Engineer: How does an antibody hold a site where greasy helical side chains lie among charges of both signs, with polar loops alongside? The target is a bacterial YCII-related domain-containing protein, and the binder is an Fv.

Target sequence: MSGFYAIITHDKPGATATRMEKLKEHLSHIEAGLDRLAVAGPLRDAQGNFTGSLLVVKAESEADARALLEQDPYYKAQIWSDIEIRAFNAAAGDWVGGKSW

Starting binder: VH: DVQLQESGPSLVKPSQTLSLTCSVTGDSVSSRLWSWIRKFPGNRLEYMGYVNSDDTTYYNPSLKSRISITRDTSKNQYYLDLNSVTTEDTATYYCANENFDYWGQGTLVTVSA VL: DIVLTQSPATLSVTPGNSVSLSCRASQSVYFYLHWYQQKSHESPRLLIKYANELQSGIPSRFRGRGRGTRFRLSINSVETEDFGMYFCQQIVDIPLTFGGGTKLEIK

The two are predicted to dock like this:
């Protein structure tokens, strides 16, 4: 019953300093969990400033997806003011093998 | 567009405090992370530290006991103080924004008796 | 601290020819590497961010590539305005660090 979950996080004001300080630990966490990631990366505004993150994870439930995110050094450092998690159907795209129809 | 401009003395005597100002236009010092970088003779660049939007700071451990970075949001400026300078602190000093896409023009500070 | 080693220290080129500059990191910096140009008496100018993103206003003859510990900056058909110093910078770990630079000069 595992599926994909899309996660969008939103940075608190001032998160850049913590992102700089914790980036290496964050990337180590991402590397350790690659088998559960379809994609992960930072989001940026039109000026190139980091504003949040997008992750698409394999999980058995929304609670499982949230638990995975809560292991992230960025989550533990409380850089995020808001976290959105939605079940995701990977219907099309070159990252997912084209189209499912 | 963001613009940064360094100002301060070009000559400082050993043991004194080097004090520089970065004036920012086109963005708010209160809302971003702002950095100081210096370039020594011989083209070696050193990241010195930053002040963040929440007033927290980072200082390069090589400078930790001597460096202070502060800001004045009402003037839209931030500052570098480097205590107890020696001739080895002679360098061109730059301020730069969070993404390093805007730098000041640089100011050469010579430390000499 | 993460050490960035740039090579060669000096690169002589005739305008119109293409060049490639190297930056190597002492440990992985993933894609968190920037490239700068600095001409005499000027501040550093950001050319490439995050290994391969061309900064707005930079000519398309500049191209960055690489990830991990090995990075290159390529300049196709060097123009006379391209001569000067080139630096790489890692932004993965504090203190942020720069390479020692490559001087691009006319042959």
């Amino acid at each position: 019953m595992s599926g994909f979950y899309a996660i969008i996080t939103h940075d608190k004001p001032g998160a850049t300093a913590t992102r700089m300080e914790k980036l290496k630990e964050h990337l180590s966490h991402i590397e350790a969990g690659l088998d559960r990631l379809a994609v992960a990366g930072p989001l940026r505004d039109a000026q190139g400033n980091f504003t949040g993150s997008l992750l698409v994870v394999k999980a058995e439930s929304e609670a499982d997806a949230r638990a995975l995110l809560e292991q992230d050094p960025y989550y533990k450092a409380q850089i995020w003011s808001d976290i959105e998690i939605r079940a995701f159907n990977a219907a099309a795209g070159d990252w997912v093998g084209g189209k499912s129809w | 567009d963001v613009q940064l401009q360094e100002s301060g003395p070009s000559l400082v005597k050993p043991s004194q405090t080097l004090s520089l100002t970065c004036s920012v236009t086109g963005d708010s010092v209160s809302s971003r992370l702002w950095s100081w970088i210096r370039k020594f003779p011989g083209n070696r660049l050193e990241y010195m530290g930053y002040v963040n939007s929440d007033d927290t700071t980072y200082y390069n451990p090589s400078l930790k006991s001597r460096i202070s970075i502060t800001r004045d949001t009402s003037k839209n400026q931030y500052y570098l103080d480097l205590n107890s300078v020696t001739t080895e602190d002679t360098a061109t000093y730059y301020c730069a924004n969070e993404n390093f896409d805007y730098w000041g023009q640089g100011t050469l500070v010579t430390v000499s008796a | 601290d993460i050490v960035l080693t740039q090579s060669p220290a000096t690169l002589s080129v005739t305008p119109g020819n293409s060049v490639s500059l190297s930056c190597r990191a002492s440990q992985s910096v993933y894609f968190y590497l920037h490239w700068y140009q600095q001409k005499s008496h000027e501040s550093p100018r950001l050319l490439i961010k995050y290994a391969n993103e061309l900064q707005s206003g930079i000519p398309s003859r500049f191209r960055g590539r690489g990830r991990g510990t090995r990075f290159r900056l390529s300049i196709n058909s060097v123009e006379t305005e391209d001569f000067g110093m080139y630096f790489c910078q890692q932004i993965v770990d504090i203190p942020l660090t720069f390479g020692g630079g490559t001087k691009l000069e006319i042959k």

Analyst: It has to cover nonpolar surface without stranding polar groups. Every structure and binding effect here comes from computational prediction, with no laboratory measurement behind it. HC and LC mark the binder's heavy and light chains, each numbered sequentially. Each variant is compared with the reference, the best design so far.

Engineer: HC N99, in CDR-H3, hydrogen-bonds to target N49. Is HC N99E predicted to be a stronger binder or a weaker one?

Analyst: A weaker one. Glutamate touches target N49 without the hydrogen bond, and HC L33 loses target M20. Unlike an amide, a carboxylate cannot donate a hydrogen bond, which may matter here.

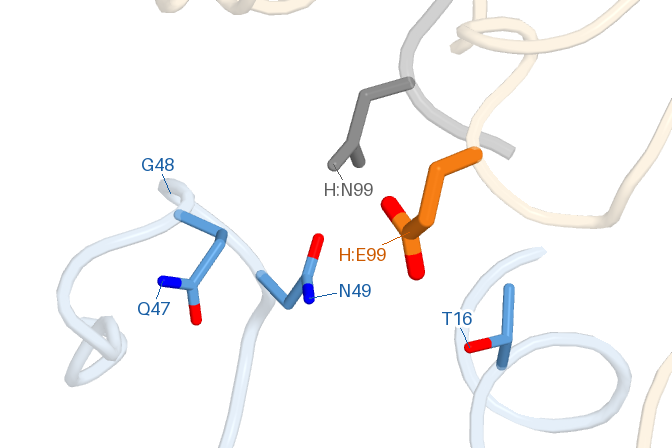
HC N99E near target N49, with the old side chain gray, the new one orange and target residues blue. Each close-up shows one of several predicted models, with close polar atoms joined by dashes; the text follows the consensus of the predictions, so the two can differ.

Engineer: If HC N99F replaced that same amide, would you expect stronger or weaker binding?

Analyst: Weaker. The ring rests against target N49 and the pose shifts. LC K49 gains contacts with target Q47 and G48, but packing is lost at target A17, M20 and E31. Both replacements drop the bond to target N49, so it probably matters.

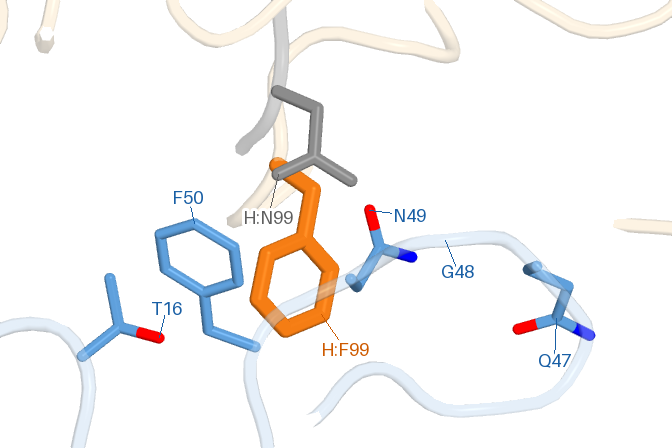
HC N99F with target Q47, G48, N49 and F50.

Engineer: LC Y30, in CDR-L1, lies against target L27 and E31 and hydrogen-bonds to the latter. Does LC Y30S weaken or strengthen the modelled association?

Analyst: It does neither. Serine only grazes target L27, while LC F31 picks up target P42, perhaps in compensation. The reference stays.

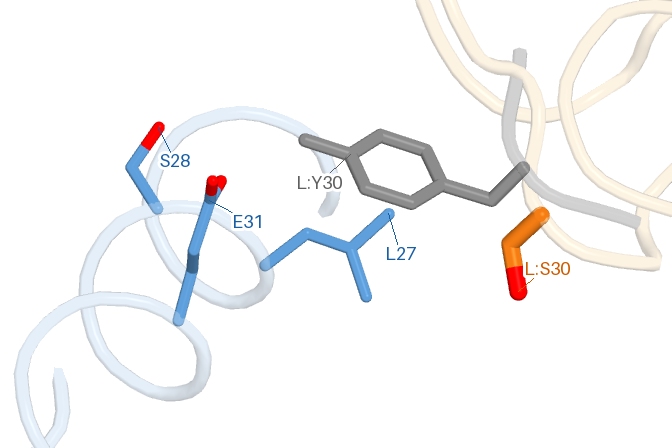
LC Y30S with target L27, S28 and E31.

Engineer: LC L96, in CDR-L3, sits against target M20. Is LC L96R a gain-of-affinity substitution?

Analyst: No, it reduces predicted affinity. Arginine still reaches target M20, and HC N99 gains a bond to the target Q47 backbone. The likely cost is placing a charge against a nonpolar methionine.

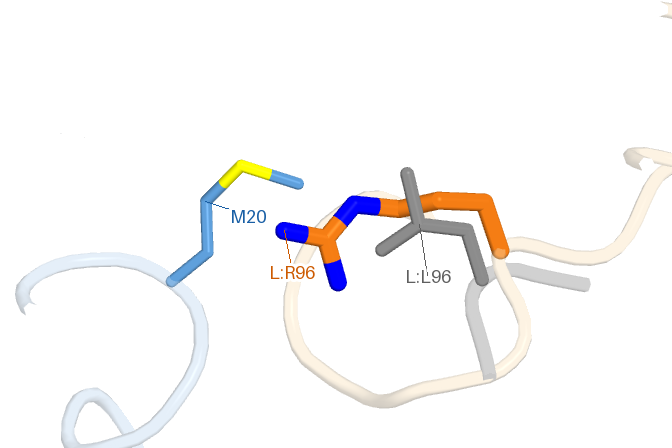
LC L96R with target M20.

Engineer: Nearby, LC I94 touches target E21. Suppose LC I94L were introduced. What would happen to binding?

Analyst: It is predicted to improve. Leucine keeps target E21 and adds M20. Branching one carbon farther from the backbone seems to bring a methyl group within reach of the methionine. This becomes the reference.

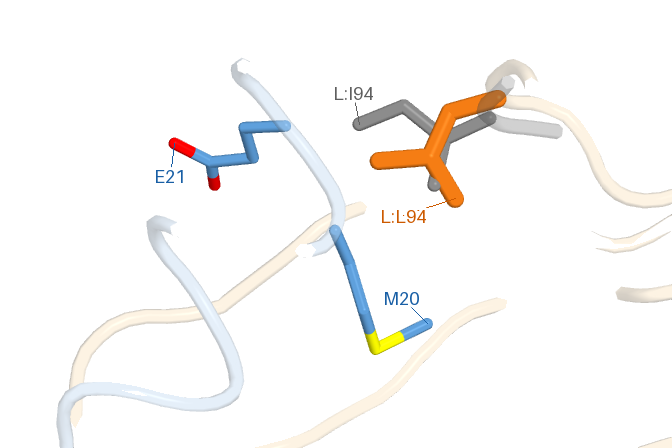
LC I94L with target M20 and E21.

Engineer: HC L33, in CDR-H1, covers target T16, A17 and M20. What is the expected affinity change for HC L33K?

Analyst: A large decrease. The variant has no reliable docked position, so its contacts cannot be read. Plausibly, this mostly nonpolar patch cannot repay the cost of stripping water from a charged amine.

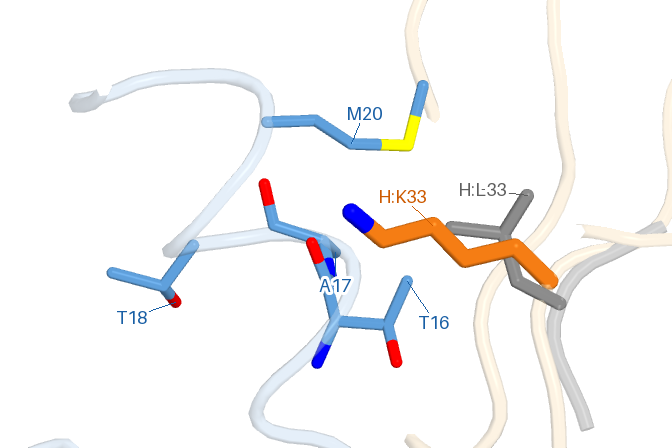
HC L33K laid onto the earlier design's pose, with target T16, A17, T18 and M20.

Engineer: LC V92, in CDR-L3, contacts target L23. Which better describes LC V92M in the predictions, stronger or weaker?

Analyst: Weaker. Methionine extends to target L27 as well, but LC Y32 loses that residue and LC Y30 loses its packing against target E31. The longer chain appears to crowd its neighbors.

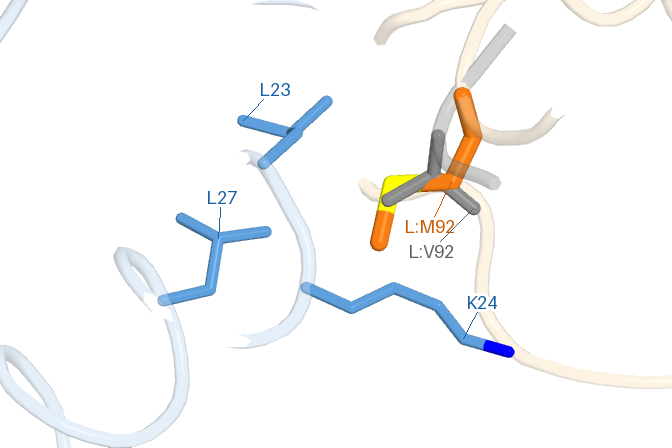
LC V92M with target L23, K24 and L27.

Engineer: HC E98, in CDR-H3, touches and hydrogen-bonds to target T16. With HC E98Q, would you call the modelled binder stronger or weaker?

Analyst: Stronger. Glutamine leaves target T16 and bonds to target N49, joining HC N99. A neutral amide can both donate and accept, and is probably cheaper to bury than an acid with no positive partner on the target. The reference now carries HC E98Q and LC I94L.

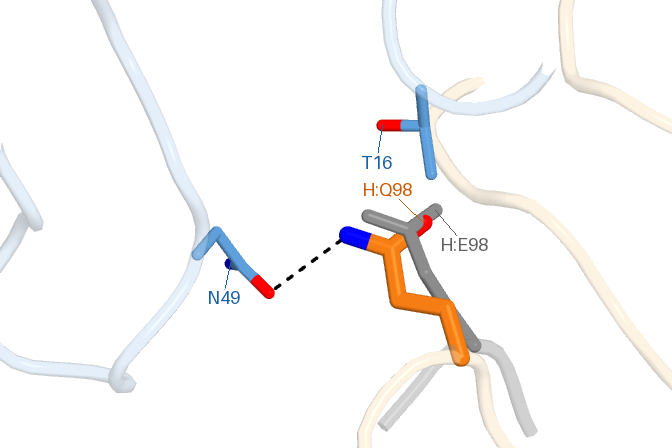
HC E98Q with target T16 and N49.

Engineer: LC N52, in CDR-L2, has no steady target contact, while LC L94 meets target M20 and E21. Does LC N52S+L94I weaken or strengthen the association?

Analyst: Neither, by prediction. Serine stays clear of the target, isoleucine gives up target M20, and HC Y50 gains a hydrogen bond to target E21. That bond or the serine may offset the loss, or leucine's advantage may depend on context. The reference keeps LC N52 and L94.

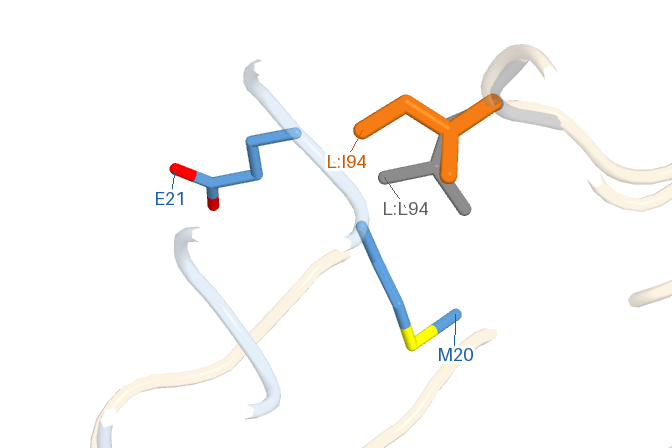
LC L94I with target M20 and E21.

Engineer: HC D101, in CDR-H3, also makes no lasting contact with the target. Is HC D101N a gain-of-affinity substitution?

Analyst: No, predicted affinity is about unchanged. Asparagine stays off the target too. HC Y50 bonds to target E21 and HC N99 to the target Q47 backbone, without evident benefit, so the substitution is not kept.

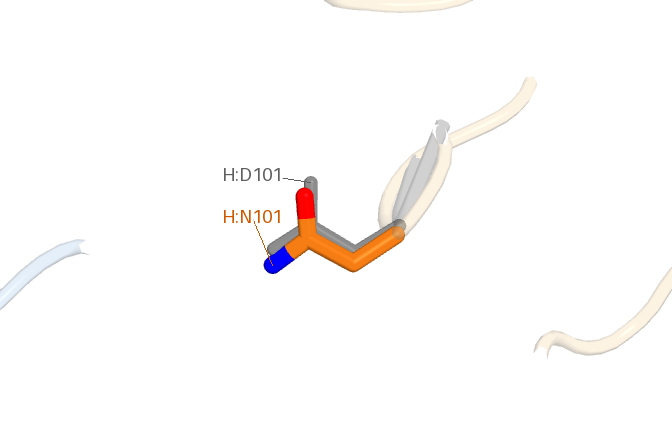
HC D101N, with no target residue close enough to draw.

Engineer: LC V29 and F31, in CDR-L1, have no steady hold on the target in the reference. Suppose LC V29A+F31Q were introduced. What would happen?

Analyst: Binding is expected to improve. Neither new residue makes a steady contact, so the contacts do not explain it. The loop might settle differently, but neither substitution can be credited alone. Both join the reference.

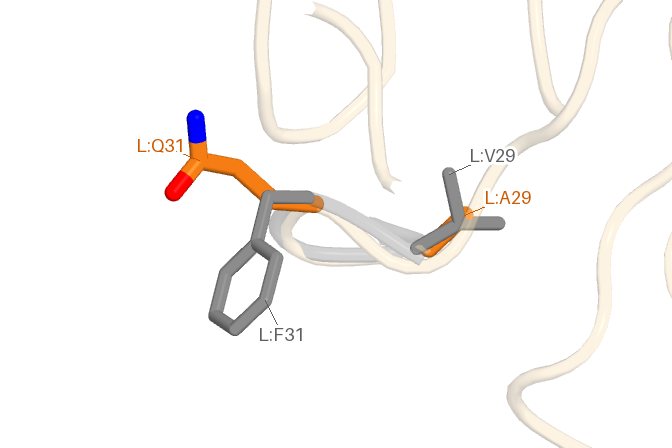
LC V29A+F31Q, with no target residue close enough to draw.

Engineer: HC L33 still covers target T16, A17 and M20, and HC S53, in CDR-H2, bonds to the target G14 backbone. What is the expected affinity change for HC L33Y+S53V?

Analyst: A decrease. Tyrosine keeps those contacts, and valine touches target P13 and G14 but has no hydroxyl for the bond. LC Y30 loses its bond to target E31, and LC Y50 loses target F50. Either ring bulk or the missing hydroxyl could be responsible.

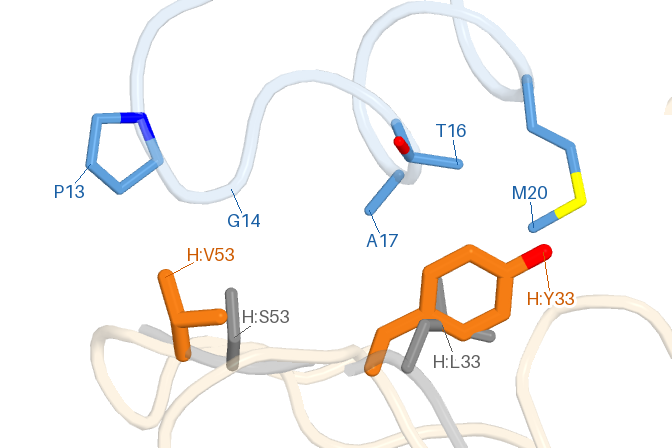
HC L33Y+S53V with target P13, G14, T16, A17 and M20.

Engineer: And HC L33F alone, on the same patch: a stronger predicted binder or a weaker one?

Analyst: A weaker one. The ring covers the same residues, but HC Q98 trades its bond to target N49 for contact with target T16, and LC Y30 again loses its bond to target E31. Being nonpolar seems insufficient here; size and shape probably count too.

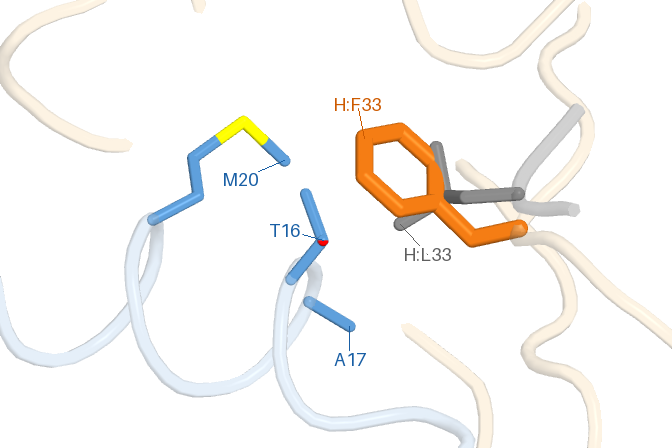
HC L33F with target T16, A17 and M20.

Engineer: LC Y50, in CDR-L2, lies against target R44 and F50. With LC Y50D, would you expect stronger or weaker binding?

Analyst: Weaker. Aspartate forms a salt bridge with target R44 but gives up the ring's packing on both residues. LC E53 already pairs with that arginine, so a second acid may add too little to compensate.

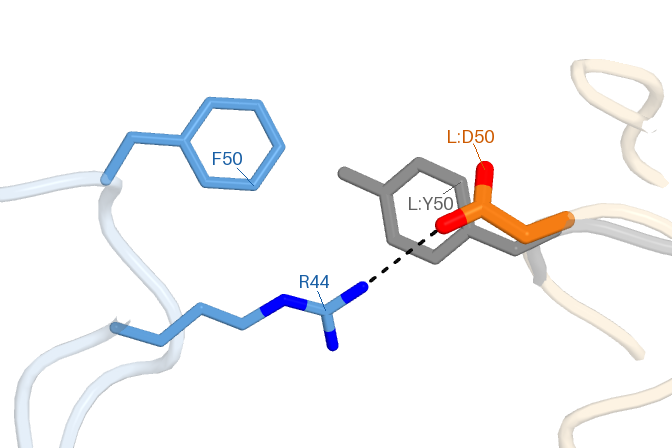
LC Y50D with target R44 and F50.

Engineer: HC N52, in CDR-H2, bonds to the target G14 backbone and touches target A17. Does HC N52F weaken or strengthen the modelled association?

Analyst: It weakens it greatly. Phenylalanine contacts target G14, T16 and A17, but the backbone bond is gone and HC L33 loses target T16 and A17. The ring seems to remove a polar anchor and displace the leucine at once.

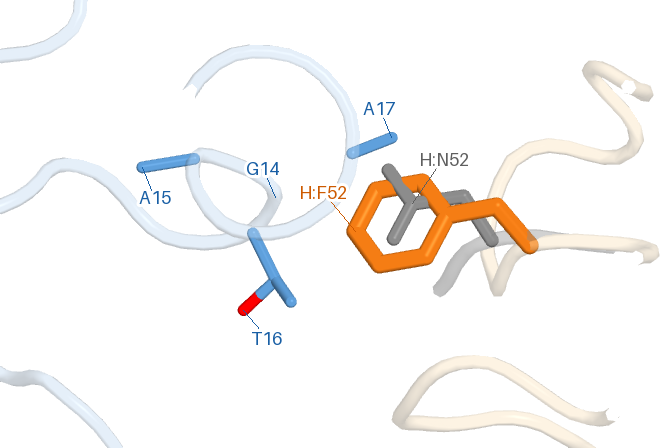
HC N52F with target G14, A15, T16 and A17.

Engineer: HC L33 covers target T16, A17 and M20, and LC Y30 holds target L27 and E31. Is HC L33N+LC Y30L a gain-of-affinity pair?

Analyst: No, predicted affinity falls sharply. Asparagine hardly reaches its patch, and the new leucine keeps only target L27. The bonds from HC Q98 to target N49 and LC Q27 to target K24 also go. Since LC Y30S was tolerated earlier, I suspect HC L33N more, though it is not isolated.

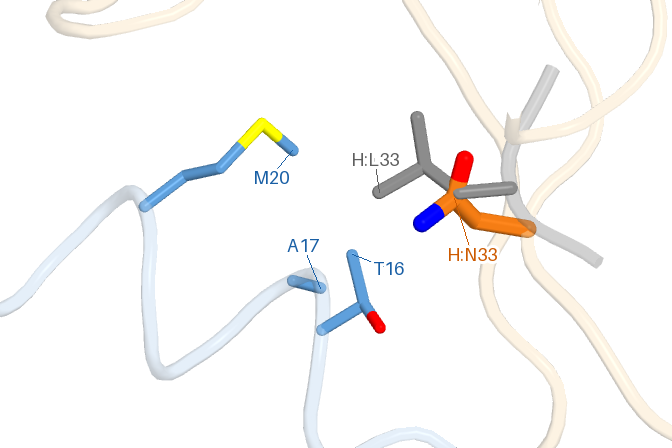
HC L33N with target T16, A17 and M20.

Engineer: HC Q98 hydrogen-bonds to target N49. Suppose HC Q98E were introduced into the current reference. What would happen to binding?

Analyst: It is predicted to weaken. Glutamate returns to target T16 and abandons target N49, which HC R32 now touches. This mirrors the forward substitution and supports the preference for an amide.

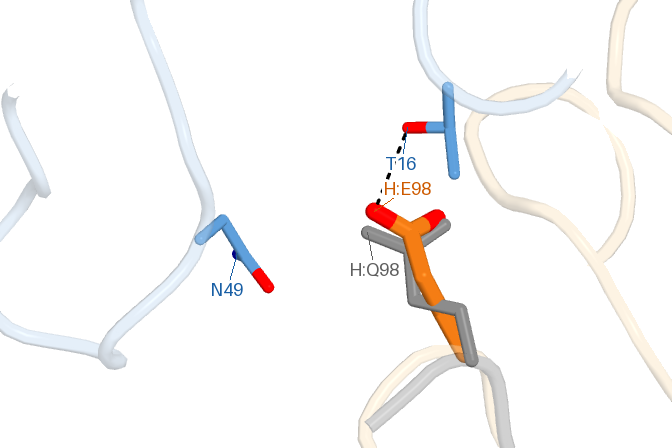
HC Q98E with target T16 and N49.

Engineer: Which design comes out best overall?

Analyst: The one carrying HC E98Q and LC V29A+F31Q+I94L. It is predicted to bind far better than the start, with a confidently modelled interface.

Final binder: VH: DVQLQESGPSLVKPSQTLSLTCSVTGDSVSSRLWSWIRKFPGNRLEYMGYVNSDDTTYYNPSLKSRISITRDTSKNQYYLDLNSVTTEDTATYYCANQNFDYWGQGTLVTVSA VL: DIVLTQSPATLSVTPGNSVSLSCRASQSAYQYLHWYQQKSHESPRLLIKYANELQSGIPSRFRGRGRGTRFRLSINSVETEDFGMYFCQQIVDLPLTFGGGTKLEIK

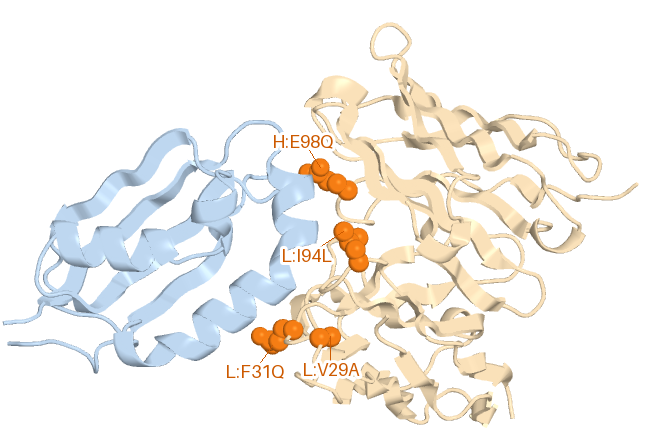
The final complex, with the target pale blue, the binder pale orange and side chains that differ from the start as orange spheres.

Engineer: So what does this target want from a binder?

Analyst: The predictions favor moderate-sized aliphatic side chains around target M20: leucine at HC 33, which also covers target T16 and A17, at LC 96 and, less certainly, at LC 94. Compact valine at LC 92 suits target L23. On the loops they favor neutral polar groups, with HC Q98 and N99 bonding to target N49, and HC N52 and S53 to the target G14 backbone. Tyrosine is preferred to aspartate at LC 50, against target R44 and F50.

The salt bridges from LC E53 to target R44 and LC D93 to target K24 persist but are untested, as is the packing by HC Y50 and LC Y32. LC 30 tolerates serine, and LC A29 and Q31 are favored together for reasons the contacts leave open.

The predictions argue against positive charge beside target M20, acids at HC 98 and 99, and rings at HC 33, 52 and 99. They also discourage extra bulk that wins a contact at a neighbor's expense.